Nanobody variants against glycine cleavage system H protein

Target, glycine cleavage system H protein: MSQTRFAESHEWVRLDGDVATVGISDHAQNALGDVVFVDLPEAGRAVEAGEAVAVVESVKAASDIYAPIAGTIAAVNSALVDNPALVNSAPMGEGWFFTITPRDASEIDKLMDADAYARHAEEGH

Starting nanobody, numbered sequentially along the chain: QLQLVESGGGLVQAGGSMRLSCAASRNIGAYVMGWHRQAPGKQRELVAKIYRDSPNYADSVKGRFTISRDNTKNTVYLQMNSLKVEDTAVYYCAADLGIVGETYWGQGTQVTVSS

The two are predicted to dock like this:
């Protein structure tokens, strides 16, 4: 079943079947502050791992969201258009950004597990 | 602390080419590496960035500039072709981890394109 994996750039990914759901970690939303706007990709877009695919904007800054794995954007969370604060209140749940149909689902195994990510975050990353 | 040192800047005629290098003091594989520039009287602007071999470019440089990295040498490059006078600026190497953390900056290297 799904185990959450993390990119160095603070996206989480959770695979369930052929659907990889992507959001940003609780650590990232905390550092970012109050989210006021998101720019979501279009469904059907082919993306590479590390490609900038979305933008999150807080009262403090705007940041790119990078695709954690290669594939095709399948769905986007349209709730974030009207309620971007979901990124703050439920970053690991309802605050998800988009889904990817992976080109190669095994790419998720190259990402950090929760313990590795916790160490990454605590090292000031 | 990640330290970044740019080199390769200088004077070049319009239409010419120039390659900038950015040497990092440690492994850069986890970082979003980039080049920014600041012309006199202007705000610093992103020129190019690269993360996990996926480059991204400002519209003004697409097709003319190429960013690349060699993780074994902890070095990032900016190949600048078909240079224009408008490309004259101080070019800064940058590294960050996306949403979180501070951006590390080099000291900058001057690129001057003469007509």
């Amino acid at each position: 079943m799904s185990q959450t994996r993390f990119a160095e750039s603070h996206e989480w990914v959770r695979l369930d079947g052929d659907v990889a759901t992507v959001g940003i970690s609780d650590h990232a939303q905390n550092a970012l502050g109050d989210v006021v706007f998101v720019d979501l990709p279009e469904a059907g877009r082919a993306v590479e791992a590390g490609e900038a695919v979305a933008v999150v904007e807080s009262v403090k800054a705007a940041s790119d969201i990078y695709a954690p794995i290669a594939g095709t954007i399948a769905a986007v969370n349209s709730a974030l258009v009207d309620n971007p604060a979901l990124v703050n209140s439920a970053p690991m749940g309802e605050g998800w950004f988009f889904t990817i149909t992976p080109r190669d689902a095994s790419e998720i195994d190259k990402l950090m597990d929760a313990d590795a990510y916790a160490r990454h975050a605590e090292e000031g990353h | 602390q990640l330290q970044l040192v740019e080199s390769g800047g200088g004077l070049v005629q319009a239409g010419g080419s120039m390659r900038l290098s950015c040497a990092a003091s440690r492994n850069i594989g986890a970082y979003v590496m980039g080049w920014h520039r600041q012309a006199p009287g202007k705000q610093r602007e992103l020129v190019a960035k690269i993360y996990r071999d996926s480059p991204n470019y400002a519209d003004s440089v697409k097709g003319r500039f190429t960013i690349s990295r060699d993780n074994t040498k902890n070095t990032v490059y900016l190949q600048m072709n078909s240079l224009k006078v408008e490309d004259t600026a101080v070019y800064y190497c940058a590294a960050d981890l996306g949403i979180v953390g501070e951006t590390y900056w080099g000291q900058g290297t001057q690129v001057t394109v003469s007509s």

All structures and effects on binding described here are computed predictions, not measurements.

1. Changing Leu97 to His in the binder's CDR3 makes predicted binding stronger. Leucine rests against target His125, whereas histidine lies against target His120 in a nearby helix. A polar ring may suit this histidine-bearing patch better than an aliphatic side chain does. This variant becomes the current lead.

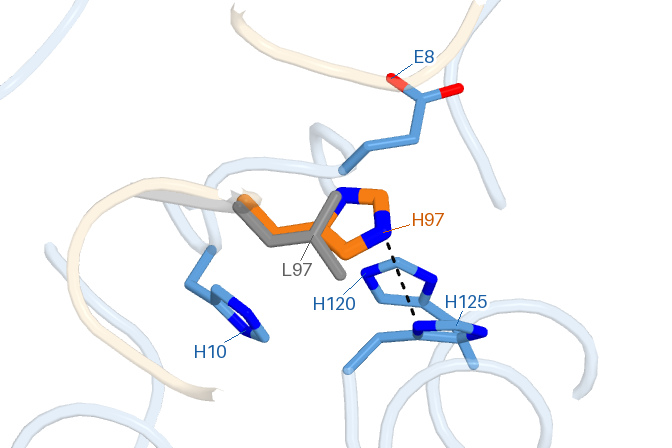
Binder Leu97 to His beside target Glu8, His10, His120 and His125, with the old side chain gray, the new one orange and target residues blue. Only one of the repeated predictions is pictured each time, with dashes for its possible hydrogen bonds; some don't hold up in repeat predictions, and the text doesn't count them.

2. Arg52 to Phe in CDR2 leaves predicted affinity about the same, and the current lead is kept. Phenylalanine preserves the packing against target Ala49 and Gly50 but gives up arginine's hydrogen bond to the backbone of target Pro68. This suggests that the bond is dispensable as long as a large side chain covers the loop.

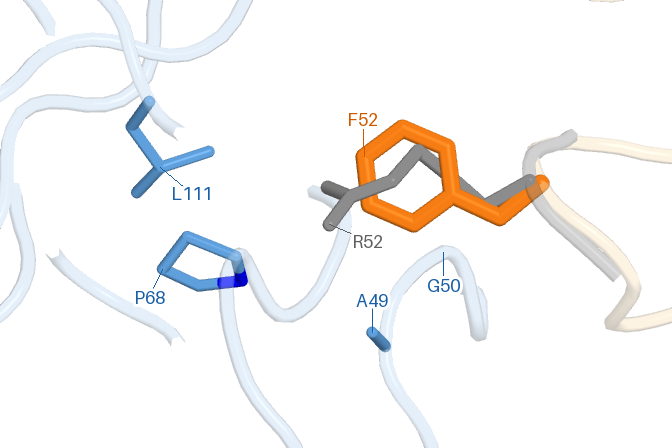
Binder Arg52 to Phe, with target Ala49, Gly50, Pro68 and Leu111.

3. With Tyr51 to His in CDR2, predicted binding is much weaker than for the current lead. Histidine retains a hydrogen bond to target Ser9 and still touches target Gly50 and Tyr66, but it loses tyrosine's packing on Ser9 and the bond to that residue's backbone. Binder Arg52 also parts from target Ala49. The smaller ring probably cannot span the site as tyrosine does.

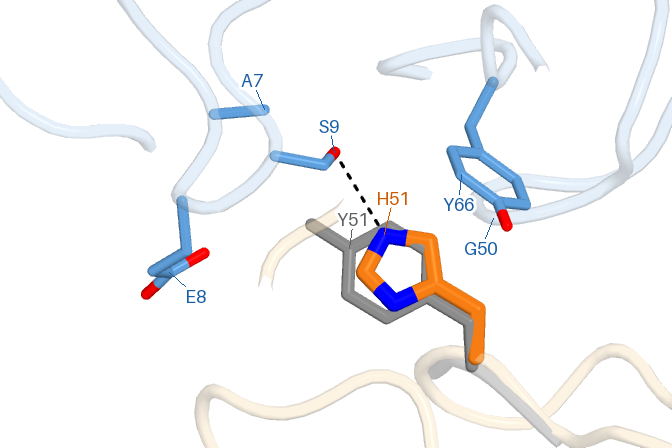
Binder Tyr51 to His, with target Ser9, Gly50 and Tyr66.

4. Tyr51 to Gln sharply decreases predicted affinity. Glutamine keeps and loses the same contacts as histidine, and new packing of binder Lys49 against target Tyr66 does not compensate. Hydrogen bonding to target Ser9 appears insufficient without the reach and broad face of the phenol ring.

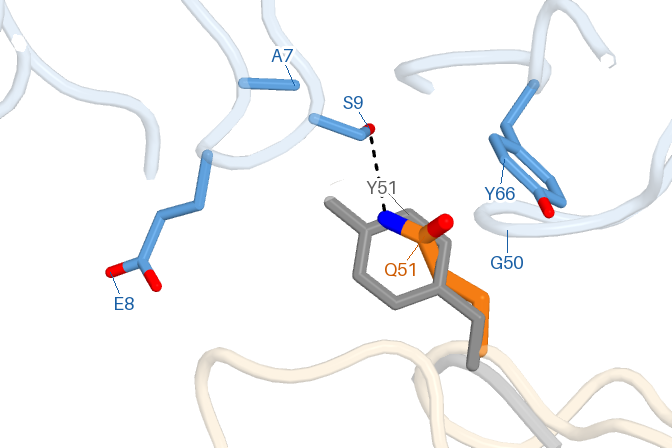
Binder Tyr51 to Gln, with target Ser9, Gly50 and Tyr66.

5. The variant carrying Gly101 to His in CDR3 is expected to be a far weaker binder. Glycine only grazes target Gly124, and the histidine variant cannot be placed reliably on the target, so its contacts are unknown. The loop may need glycine's backbone freedom, or may lack room for a ring here.

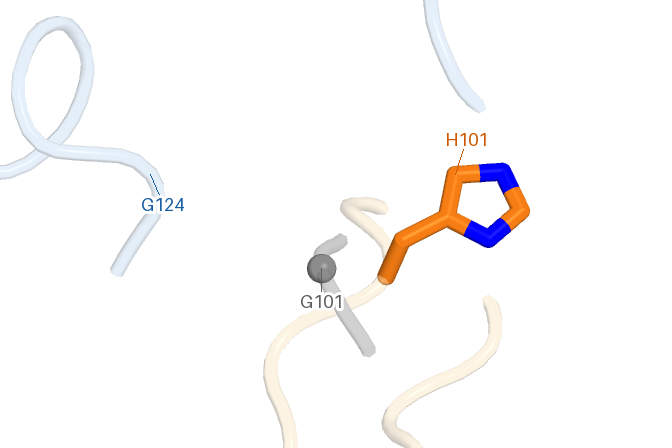
Binder Gly101 to His, with target Gly124.

6. Ser54 to Ile in CDR2 and Ile99 to Phe in CDR3 together have a strongly negative predicted effect. Ile54 still meets target Gly50 and Glu51 and adds Glu48, but loses serine's hydrogen bond to the backbone of target Ala49. Phe99 touches the same largely hydrophobic group as isoleucine: target Ile24, Ala28, Leu32, Ser63 and Ile65. The missing bond or a poorer fit of the bulky ring could be responsible, and the pair does not distinguish them.

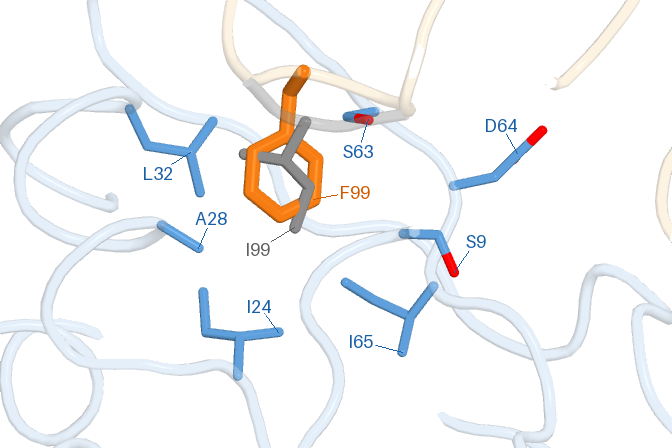
Binder Ile99 to Phe, with target Ile24, Ala28, Leu32, Ser63 and Ile65.

7. When Val32 to Tyr in CDR1 accompanies His97 to Tyr in CDR3, predicted affinity decreases steeply. In the current lead these positions contact target Tyr66 and His120, respectively, while the variant has no dependable bound arrangement. Crowding by the larger side chains is plausible, but neither change can be singled out.

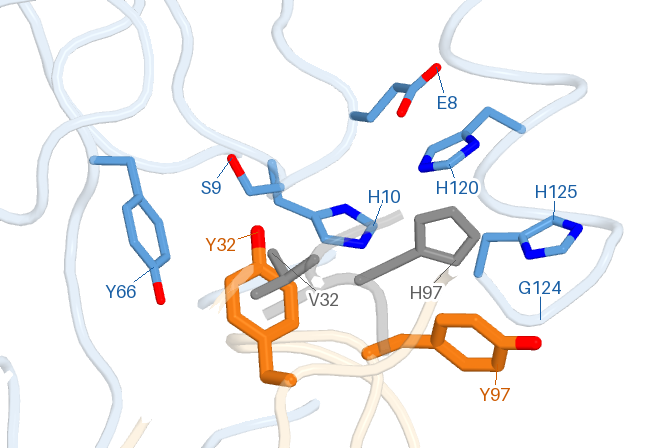
Binder Val32 to Tyr and His97 to Tyr, with target Glu8, Tyr66, His120 and His125.

8. Val100 to Gly in CDR3 has an essentially neutral predicted effect and is not carried forward. Valine lies against target His10, His27, Ala28 and Ala31, whereas glycine merely brushes Ala31. The valine packing apparently adds little, or its loss is offset by greater loop flexibility.

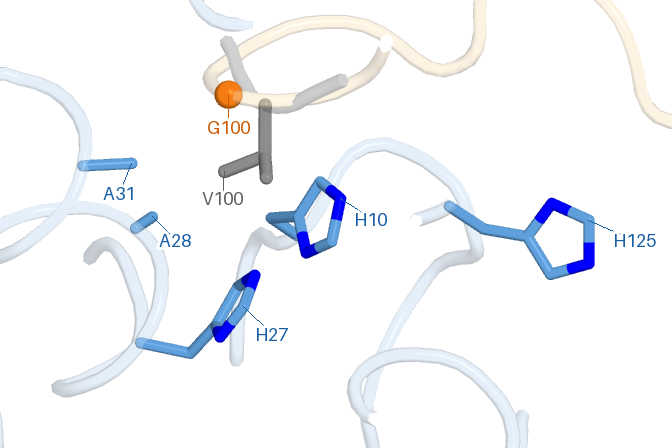
Binder Val100 to Gly, with target His10, His27, Ala28 and Ala31.

9. At the same position, Val100 to His makes predicted binding far weaker. Valine's fit against target His10, His27, Ala28 and Ala31 gives way to a complex too uncertain to interpret. Since removing the side chain is tolerated, the likely difficulty is accommodating a larger, polar ring beside the target helix.

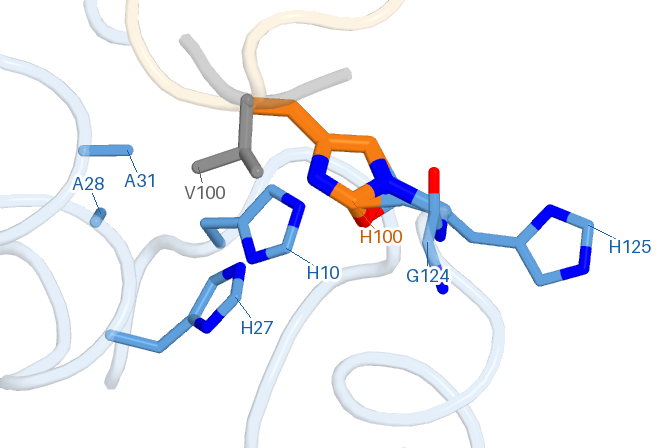
Binder Val100 to His, with target His10, His27, Ala28 and Ala31.

10. Predicted affinity decreases greatly with Arg52 to Asn in CDR2. Asparagine touches target Ala49 and gains a hydrogen bond to its backbone, but loses both the packing on target Gly50 and the bond to Pro68. Phenylalanine also lacks the Pro68 bond and is tolerated, so reduced coverage of the loop is the more likely cause.

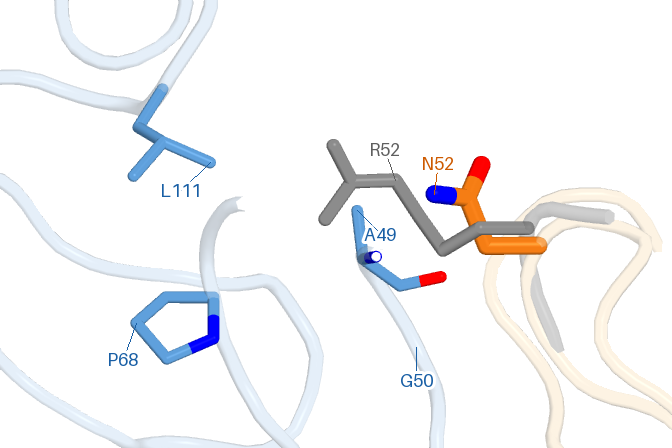
Binder Arg52 to Asn, with target Ala49, Gly50 and Pro68.

11. Ala30 to Gln in CDR1 leaves predicted binding practically unchanged. Both side chains rest against target Glu8, and the longer amide finds no additional partner. The current lead retains alanine.

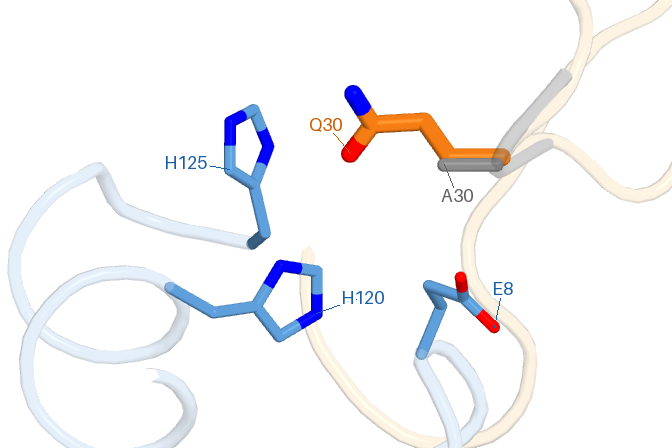
Binder Ala30 to Gln, with target Glu8, His120 and His125.

12. Tyr51 to Thr in CDR2 is expected to give a much weaker binder. Tyrosine hydrogen bonds to target Ser9 and packs across Ser9, Gly50 and Tyr66, whereas no reliable binding geometry emerges with threonine. As with histidine and glutamine, a shorter polar side chain seems unable to replace it, even one that supplies a hydroxyl.

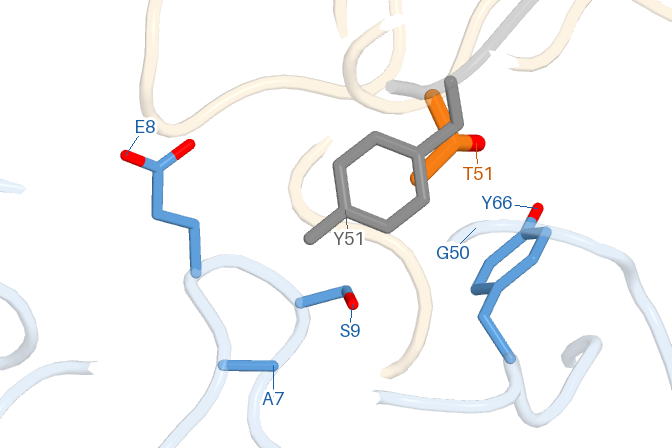
Binder Tyr51 to Thr, with target Ser9, Gly50 and Tyr66.

13. For Lys49 to Met with Ser54 to Lys, both in CDR2, the predicted effect is strongly negative. In the current lead, Lys49 forms a salt bridge with target Asp64 and a hydrogen bond to target Tyr66, while Ser54 bonds to the backbone of target Ala49. Methionine cannot supply the charge, and lysine is much longer than serine. Either could matter, but the variant's placement is too uncertain to show what is lost.

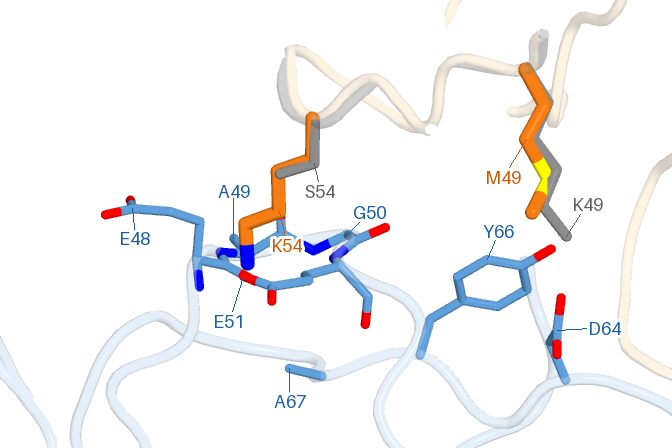
Binder Lys49 to Met and Ser54 to Lys, overlaid on the earlier design's pose, with target Ala49, Glu51, Asp64 and Tyr66.

14. Combining Tyr51 to Gly in CDR2 with Val100 to Leu in CDR3 makes predicted binding much weaker. No trustworthy complex results. Glycine removes the ring that meets target Ser9, Gly50 and Tyr66, and leucine adds bulk where valine meets target His10, His27, Ala28 and Ala31. Earlier variants make the loss of tyrosine a plausible cause, although leucine's share is unknown.

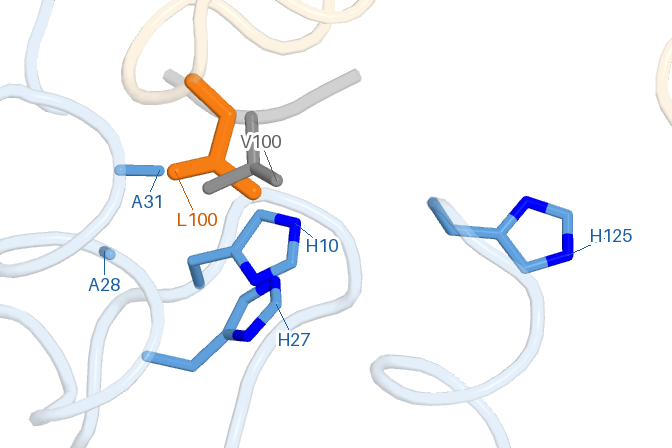
Binder Val100 to Leu, with target His10, His27, Ala28 and Ala31.

15. Ala30 to Ser in CDR1 increases predicted affinity. Serine sits against target Glu8 as alanine does, and binder Ile99 loses contact with target Ser63. A small hydroxyl may suit the acidic neighbour, but no new hydrogen bond appears, so the contacts do not explain the gain. This variant, carrying Ser30 and His97, becomes the current lead.

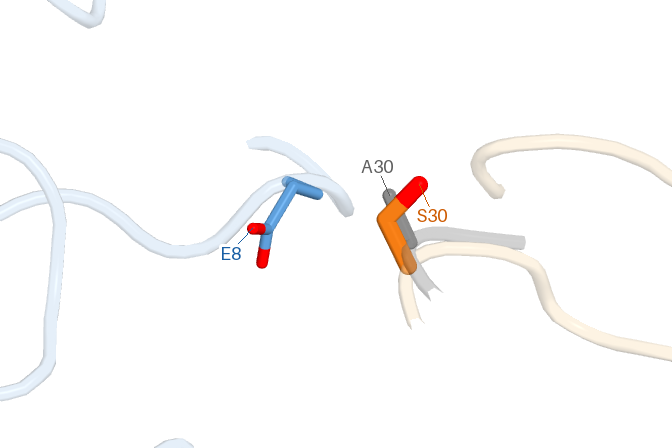
Binder Ala30 to Ser, with target Glu8.

16. With His97 to Gly and Thr103 to Val in CDR3, the variant is expected to be a far weaker binder than the current lead. His97 now packs against target Glu8, His120 and His125, and glycine keeps none of this. Neither residue at 103 makes lasting contact. Elsewhere, binder Lys49 loses its bond to target Tyr66 and binder Arg52 leaves target Gly50, although binder Ile99 regains target Ser63. Removing histidine is the more obvious explanation, but an indirect effect of Val103 remains possible.

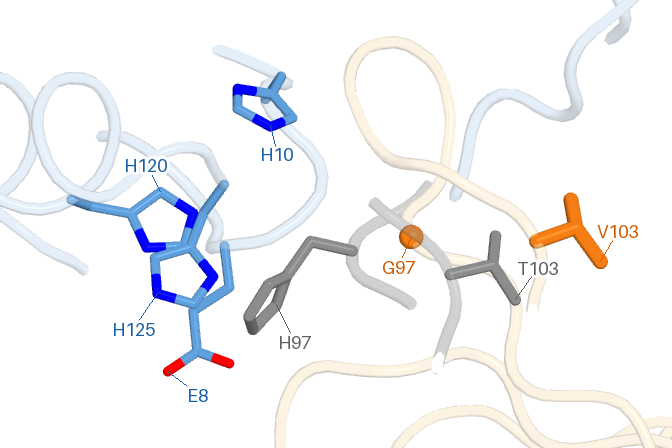
Binder His97 to Gly and Thr103 to Val, with target Glu8, His10, His120 and His125.

17. Val32 to Lys in CDR1 plus Tyr51 to Pro in CDR2 greatly decreases predicted affinity. Both original residues lean on target Tyr66, and Tyr51 also engages target Ser9 and Gly50. How the variant would sit is unresolved. A charge at a nonpolar contact, loss of the aromatic ring or proline's backbone constraint could each contribute.

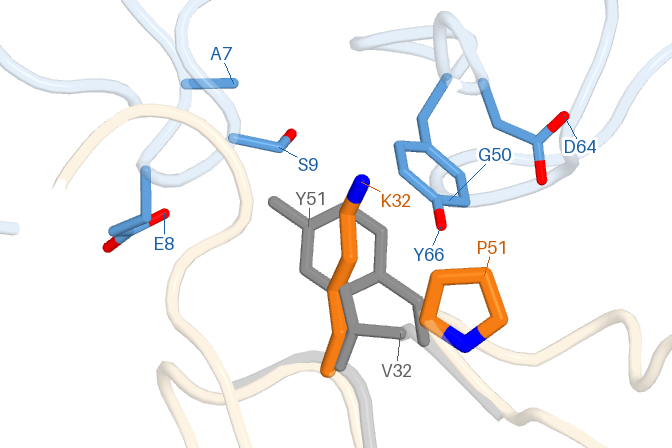
Binder Val32 to Lys and Tyr51 to Pro, overlaid on the earlier design's pose, with target Ser9, Gly50, Asp64 and Tyr66.

18. Predicted binding is much weaker for Val32 to Ile in CDR1 paired with His97 to Gly in CDR3. Isoleucine preserves the contact with target Tyr66, but glycine exchanges the packing on target Glu8, His120 and His125 for a glancing contact with target His10. Together with variant 16, this points to the importance of binder His97, although the glycine change is never made alone.

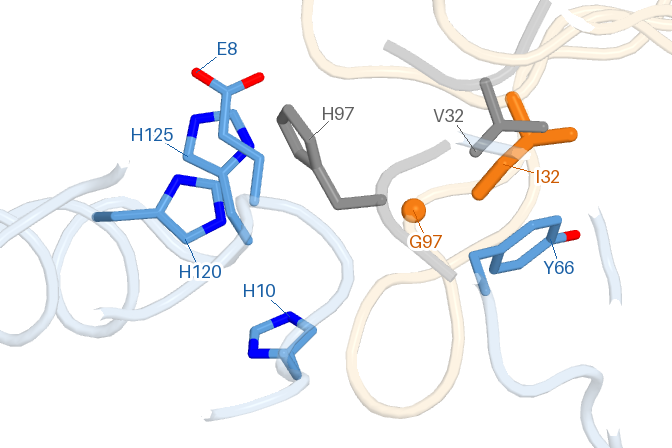
Binder Val32 to Ile and His97 to Gly, with target Glu8, His10, Tyr66, His120 and His125.

19. Val32 to Ile in CDR1 paired with Val100 to Gly in CDR3 has a positive predicted effect. Ile32 stays against target Tyr66. Gly100 gives up valine's packing and only skims target Ala31, Gly124 and His125, while binder His97 gains a hydrogen bond to target His125. Isoleucine may fill its site more fully, and glycine may let CDR3 settle against the end of the target chain. Neither can take sole credit, since Gly100 is neutral in an earlier background and Ile32 is never tested alone. Both changes are kept.

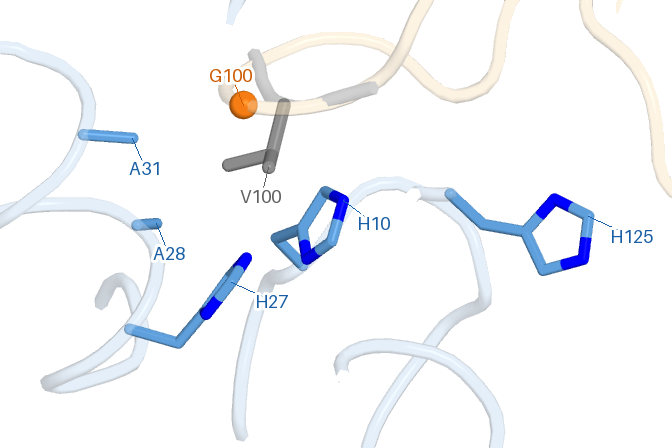
Binder Val100 to Gly, with target His10, His27, Ala28, Ala31 and His125.

Variant 19 is the best design overall. It carries Ala30 to Ser, Val32 to Ile, Leu97 to His and Val100 to Gly. Its interface is modelled with confidence, and its predicted binding is far stronger than that of the starting nanobody.

Final sequence: QLQLVESGGGLVQAGGSMRLSCAASRNIGSYIMGWHRQAPGKQRELVAKIYRDSPNYADSVKGRFTISRDNTKNTVYLQMNSLKVEDTAVYYCAADHGIGGETYWGQGTQVTVSS

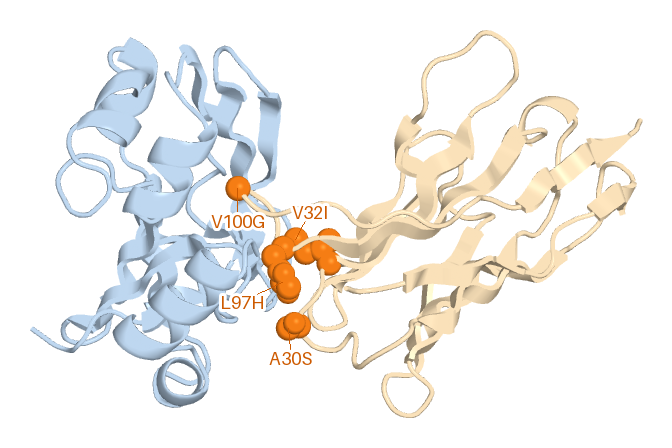
The final complex, with the target pale blue, the binder pale orange and side chains that differ from the start as orange spheres.

Against this target, the predictions favor a CDR2 built around Tyr51, which bridges target Ser9, Gly50 and Tyr66; every variant replacing it fares far worse. Binder position 52 appears to need a large side chain, Arg or Phe, over target Ala49 and Gly50, and in the final design Arg52 also forms a salt bridge with target Glu8. Binder Lys49 pairs with target Asp64, binder Ser54 bonds to the target Ala49 backbone, and binder Ile99 covers target Ile24, Ala28 and Leu32. Retaining these three is favored, though the evidence comes only from paired changes.

In CDR1, the predictions favor a small polar Ser30 beside target Glu8 and an aliphatic residue at 32 against target Tyr66. In CDR3, they favor His97 against target Glu8, His120 and His125, with little bulk at 100 and 101. There the final model has the backbones of binder Gly101 and Glu102 bonding to those of target His125 and Gly124, respectively. The changes to avoid, by these predictions, are shortening binder Tyr51, placing Asn at 52, putting His at 100 or 101 and, probably, removing the ring at 97.